# Point mutations in an antibody Fv against a Variovorax DUF1488 family protein

Target, a DUF1488 family protein from Variovorax: MDFEGIYCFDTAAVRFAIYPDGHDGARIIGQISEETLHDVFGTRDLGDRLLETCKAHFDAIGAAALKRYRTDPNQPIVLTVDDFSQRLSPRSGGSQTAPQATPLAA

Starting antibody Fv: VH: QITLKESGPTLVKPTQTLTLTCTFSGFSLSKGWNAVSWIRQPPGKALEWLASIPFDDKKRNNPSLKSRLTVTKDTSKNQVVLTMTNMDPVDTATYYCARIDLGDSIFSRMDVWGQGTLVTVSS VL: DIQMTQSPSSLSTSVGDRVTITCRASQGISKSLAWYQQKPGKAPKLLIYAASTLQSGVASRFSGSGSGTDFTFTISSLQPEDVATYFCQQNYEKSWTFGQGTKLEIK

Predicted structure:
């Protein structure tokens, strides 16, 4: 799935698109902050270099956005660390939902 | 239909604080992908962006004016308020508010503007 | 701040002519560029965003192109109601900036 997104300096966040029903269907806009990207994925990248982080992890980011969309399609999708708690589960660290910088399975 | 209207004083003395209110309808700053921006235009000169406040309250101010500007919202009244301190004759301009549409594209745009209000700063 | 430089600063041409206005950014802005029309005493009207995407309700004679630093705005066939000032605006960085404008008149 191709990543489509930009870094927004005005919000210190990446805005991205997902297409739940294919590219002929609805385009859904999501946002993930620089801080959330650092906290979830452990990147040291800043600014528009965060687009590479999003591209590398878009399966996880896209899945989190789709889950938000399916839950409430009328709300803006602003991803936070909590949207990745299953991936960051220390399960090996179990169900304790502290964020960790590991990729989330779709 | 989306509309925005600027209101507030049209005359301000140097050093005074300007307070402008943008009252809007047809969209929400508590739900939906929206923001409101303030822009000014001195007579015969280029437009200058002042500040923006989005639905998630991560506001931004023009760095050259940052210490002088405060932007707030009251989502229950569909209002955004701009406060600008220490006014000077060079701040004489038409002040606009505009809706930023964030939801149709990853690229934001100021797609609907208010009519503007001229604020004159003079002794 | 990213400076936006338009060319020409004014232009006088005939109804039916093709009009071309350019905008240059002082650094790369990808496609984060919009074009506005402003008539005297009126608020700006958005015509083009994302460099080339036509705003809903805007006539198809208006178009935009470019990416990076060099952008072009075109009116394919000038109409009398197109007399206005046109300006570009970048929304790539935290301080959004506008071009100085191009005043378009009909001979």

The target site comprised strand residues G5, I6, R15, F16, A17, I29, G30 and Q31, together with loop residues E4, F9, D10, R27 and N74 to V78. Antibody residues carry the prefix H: (heavy chain) or L: (light chain), and target residues carry none. Numbering is sequential along each chain and follows no antibody scheme.

All structures and binding outcomes here were computed, and none was measured experimentally. Each mutant was built on and compared with the reference, meaning the best design so far. The first reference was the starting Fv, which could not be placed reliably on the target.

## F to H at position H:55

With F to H at position H:55, predicted recognition of the target was poorer than in the reference. The mutation put a smaller, more polar ring into CDR-H2. Neither design had a dependable binding geometry, so no particular contact could account for the loss.

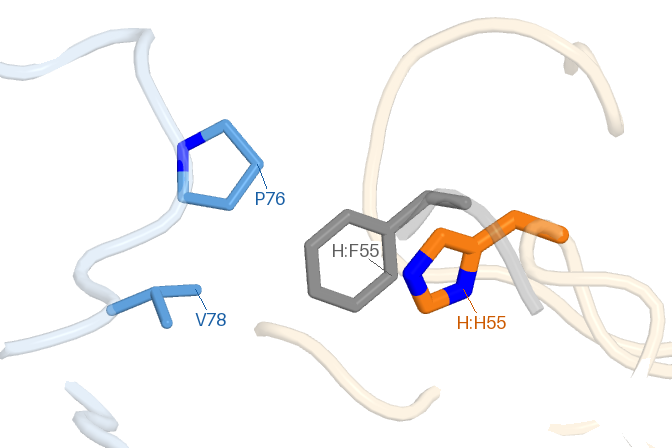
F to H at position H:55, with the old side chain in gray, the new one in orange and target P76 and V78 in blue. Each close-up shows one of several predicted models, with close polar atoms joined by dashes; the text goes by what most predictions agree on, which may be fewer bonds.

## F to R at position H:107

Judged against the reference, F to R at position H:107 diminished predicted binding. A flexible, positively charged side chain replaced an aromatic ring in CDR-H3. The placement of the Fv remained uncertain, leaving it unclear whether the lost ring or the added charge mattered.

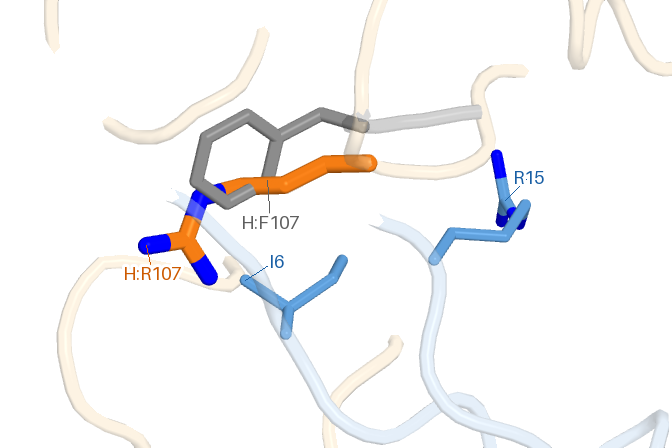
F to R at position H:107, with target I6 and R15.

## F to N at position H:55

Incorporating F to N at position H:55 was predicted to reduce affinity. There were again no trustworthy contacts to compare. Asparagine, like histidine, is smaller and more polar than phenylalanine, which suggested that this position preferred a hydrophobic side chain.

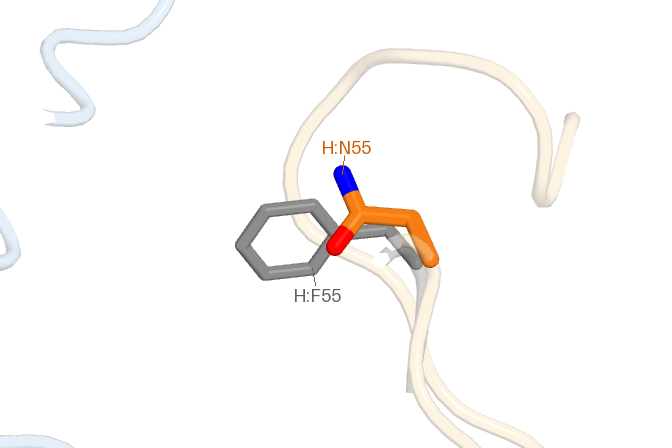
F to N at position H:55, with the old binder laid onto the new pose and no target residue near enough to draw.

## F to Y at position H:55

The modelled interaction lost strength against the reference with F to Y at position H:55. Tyrosine kept the ring and added only a hydroxyl, so aromatic character alone seemed insufficient. Greater polarity was common to all three replacements, although without a settled pose that explanation was tentative.

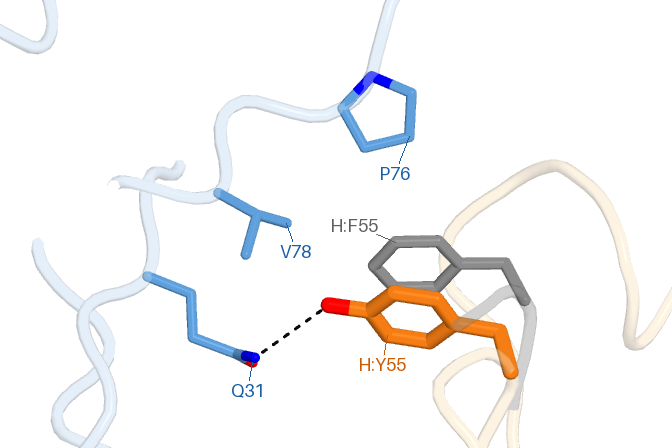
F to Y at position H:55, with target Q31, P76 and V78.

## G to E at position H:103

In the mutant with G to E at position H:103, computed recognition fell below that of the reference. Glutamate adds bulk and charge and allows fewer backbone shapes than glycine. Any of these could have disturbed CDR-H3, but both complexes were too uncertain to show which.

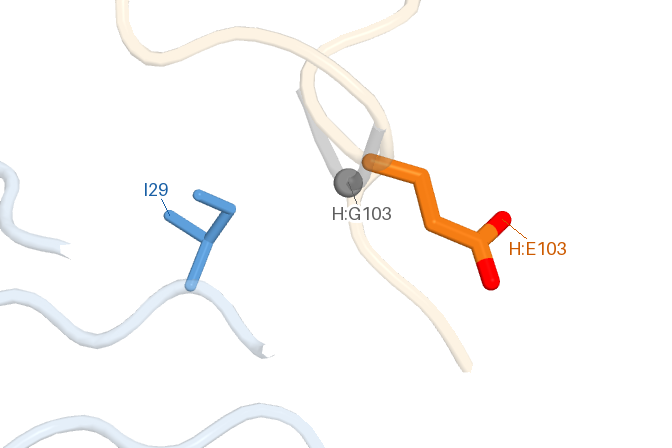
G to E at position H:103, with target I29.

## K to G at position L:94

Compared with the reference, K to G at position L:94 conferred improved predicted binding. The Fv now took up a definite position on the target, yet L:G94 in CDR-L3 made no persistent contact with it. The benefit may have been indirect, arising from removal of a long, charged side chain or from a more flexible backbone. This mutant became the reference.

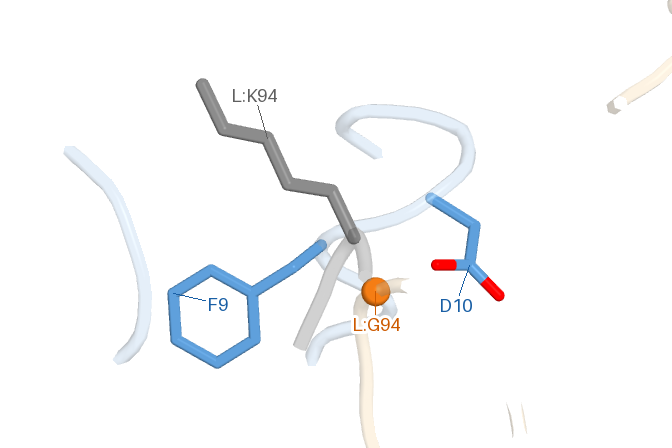
K to G at position L:94, with target F9 and D10.

## I to W at position H:106

Introducing I to W at position H:106 was predicted to reduce affinity sharply. In the reference, H:I106 of CDR-H3 nestled against target E4, G5, I6, R15 and F16, and its backbone formed a hydrogen bond to R15. With tryptophan, the Fv could no longer be placed reliably. The broad indole probably did not fit the space that isoleucine filled.

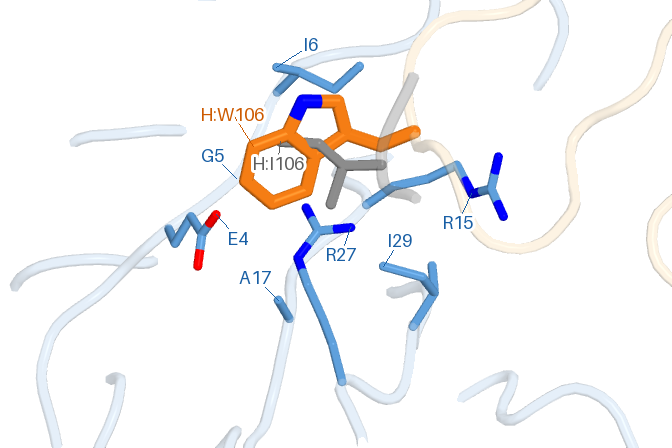
I to W at position H:106, with target residues including E4, G5, I6 and R15.

## I to G at position H:106

With I to G at position H:106, the computed interaction was far weaker than that of the reference. Glycine removed the side chain that had lain against the target strands around I6 and F16, and the binding geometry became uncertain. A backbone able to bond to R15 was apparently not enough without that packing.

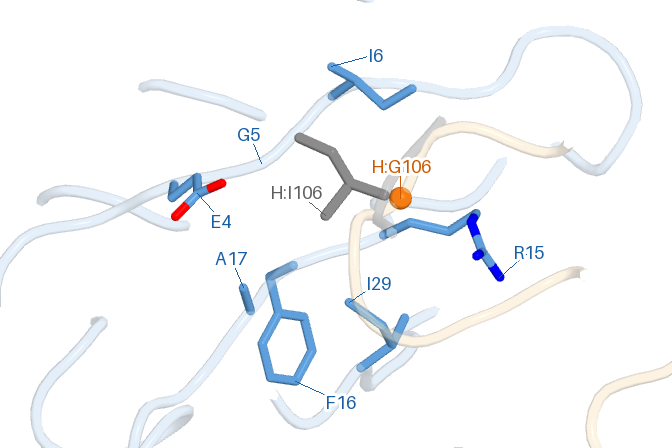
I to G at position H:106, laid onto the earlier design's pose, with target residues including G5, I6, R15 and F16.

## I to Y at position H:106

Predicted recognition was far poorer with I to Y at position H:106 than in the reference. The close fit of isoleucine gave way to an ill-defined complex. As with tryptophan, a large, flat ring seemed a poor substitute for a compact, branched side chain.

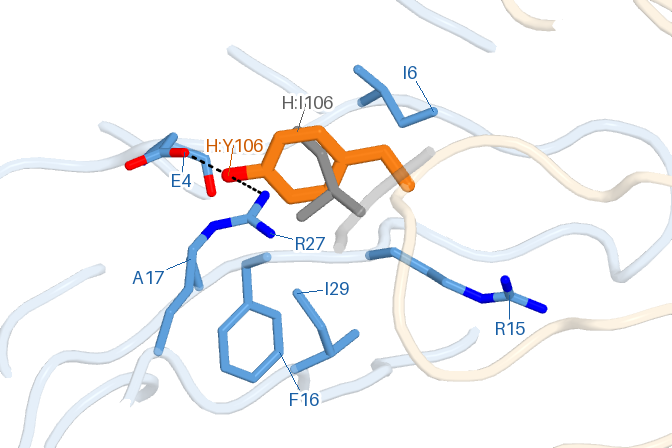
I to Y at position H:106, with target residues including E4, I6, R15 and F16.

## F to Y at position H:107

Judged against the reference, F to Y at position H:107 improved predicted binding. Both rings rested against target I6, and no new hydrogen bond appeared, so the contacts did not explain the gain. Taken with the earlier arginine mutant, the result suggested that this position favored an aromatic ring and had room for a hydroxyl. The new reference carried H:Y107 alongside L:G94.

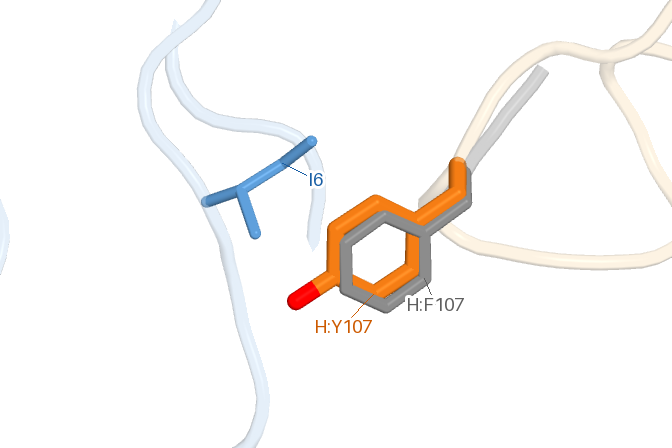
F to Y at position H:107, with target I6.

## D to N at position H:104

Incorporating D to N at position H:104 left predicted affinity about the same. Either residue at this CDR-H3 position hydrogen-bonded to target R27 through its backbone. That may explain why the negative charge was dispensable even near an arginine. The reference kept H:D104.

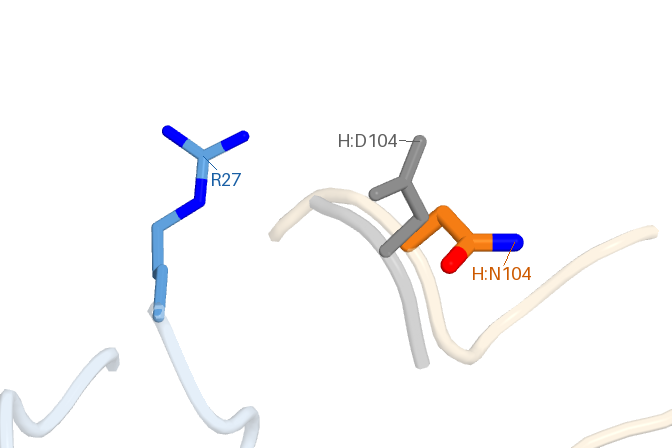
D to N at position H:104, with target R27.

## I to D at position H:106

The modelled interaction lost much of its strength with I to D at position H:106. The reference's packing around target I6 and F16 had no dependable counterpart in the mutant, whose placement was uncertain. Aspartate is short and costly to shield from water, and nearby R15 apparently did not compensate. Together, the replacements pointed to a need for both the shape and the hydrophobicity of isoleucine.

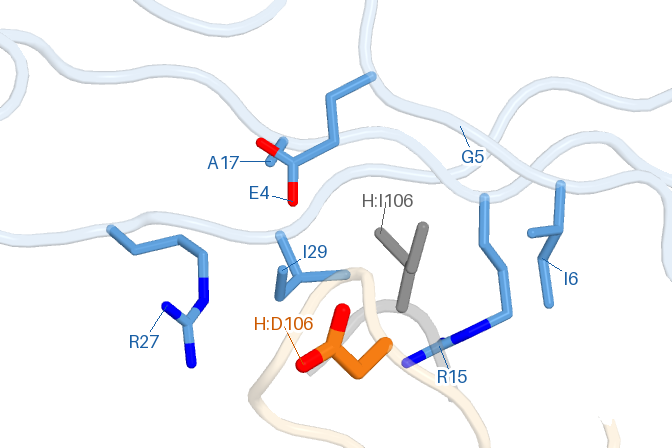
I to D at position H:106, laid onto the earlier design's pose, with target residues including E4, I6, R15 and R27.

## F to H at position H:55, alongside L:G94 and H:Y107

When F to H at position H:55 was made in the updated reference, predicted recognition was again poorer. This time the contacts could be read: H:F55 leaned on target P76, whereas histidine made no lasting contact. Phenylalanine packs well against the nonpolar ring of proline, which offered a plausible reason why the more polar replacements had all fared worse.

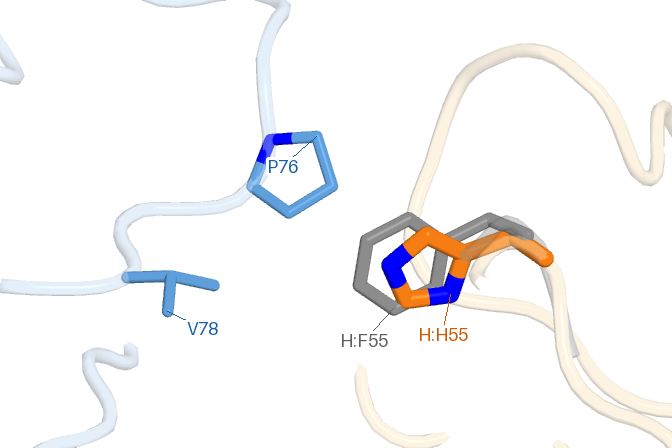
F to H at position H:55, with target P76 and V78.

## S to I at position H:105

Relative to the reference, S to I at position H:105 diminished predicted binding. The serine had formed a backbone hydrogen bond to target R15, while isoleucine instead pressed against E4, G5, F16 and R27. Its CDR-H3 neighbors were affected too: H:D104 lost its backbone bond to R27, and H:I106 lost contact with G5 and I6. The added bulk appeared to compete with H:I106 for the same surface, costing more than it contributed.

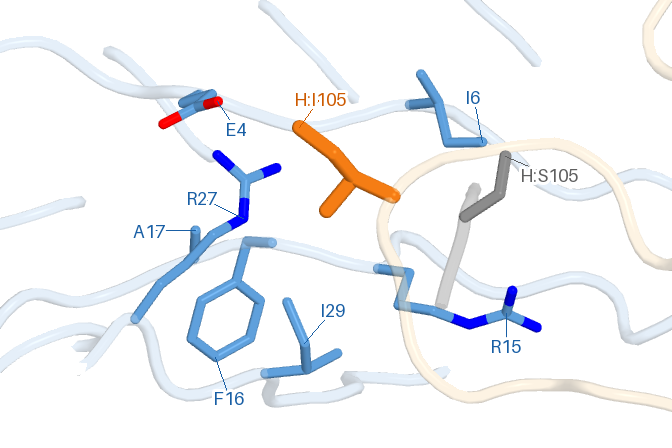
S to I at position H:105, with the old binder laid onto the new pose and target residues including E4, R15, F16 and R27.

## E to M at position L:93

Incorporating E to M at position L:93 was predicted to boost affinity greatly. Both side chains at this CDR-L3 position lay against target F9, but methionine offers a nonpolar, polarizable surface that suits an aromatic ring. It also removed a negative charge that may have been unfavorable near target D10. Elsewhere, H:W33 gained a hydrogen bond to the backbone of target I29, suggesting that the wider interface had settled differently. This mutant became the reference.

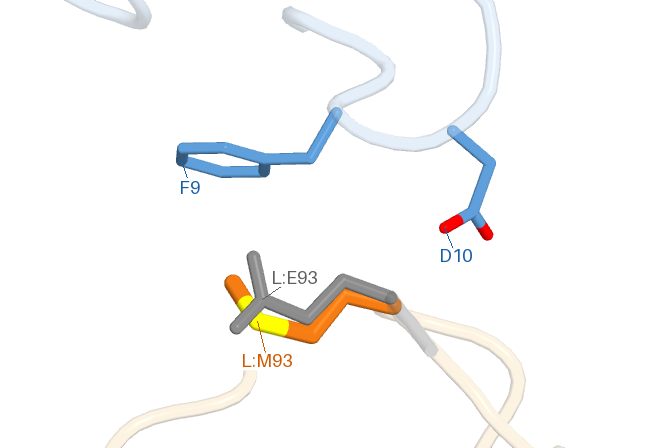
E to M at position L:93, with target F9 and D10.

## The resulting design

The best design combined K to G at position L:94, F to Y at position H:107 and E to M at position L:93. It was predicted to bind far better than the starting Fv, and its interface was modelled with confidence.

Final Fv: VH: QITLKESGPTLVKPTQTLTLTCTFSGFSLSKGWNAVSWIRQPPGKALEWLASIPFDDKKRNNPSLKSRLTVTKDTSKNQVVLTMTNMDPVDTATYYCARIDLGDSIYSRMDVWGQGTLVTVSS VL: DIQMTQSPSSLSTSVGDRVTITCRASQGISKSLAWYQQKPGKAPKLLIYAASTLQSGVASRFSGSGSGTDFTFTISSLQPEDVATYFCQQNYMGSWTFGQGTKLEIK

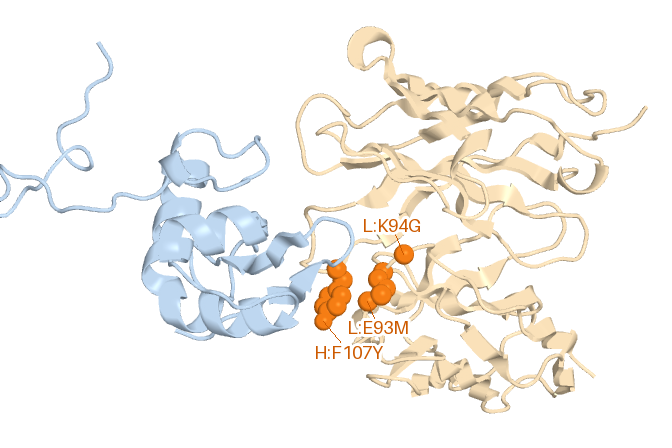
The whole final complex, with the target in pale blue, the binder in pale orange and the side chains that differ from the start as orange spheres.

## What the predictions favored against this target

The predictions favored an interface centered on CDR-H3. Its most demanding tested position was H:106, where a compact, branched, hydrophobic isoleucine fitted against target E4, G5, I6, R15 and F16. Beside it, H:107 was best served by tyrosine against I6. The loop also attached through backbone hydrogen bonds, from H:L102, H:S105 and H:I106 to R15 and from H:104 to R27, where aspartate and asparagine served about equally.

Around that center, the models favored nonpolar partners for the target's rings: phenylalanine at H:55 against P76, and methionine at L:93 against F9. Glycine was preferred to lysine at L:94, and in the final complex its backbone hydrogen-bonded to D10. Other residues contributed contacts but were never varied. H:W33 in CDR-H1 lay across I29, G30, Q31, P76 and I77, H:R60 formed a salt bridge with D10, and L:Y92 shared the contact with F9.

The changes to avoid, by these predictions, were large rings, glycine or aspartate at H:106, more polar residues at H:55, and bulk at H:105 that could crowd its neighbors. Charged side chains also fared worse at H:103, H:107, L:93 and L:94, even though the site itself carried charges. Overall, the models favored well-fitted hydrophobic packing that left the backbone hydrogen bonds of CDR-H3 intact.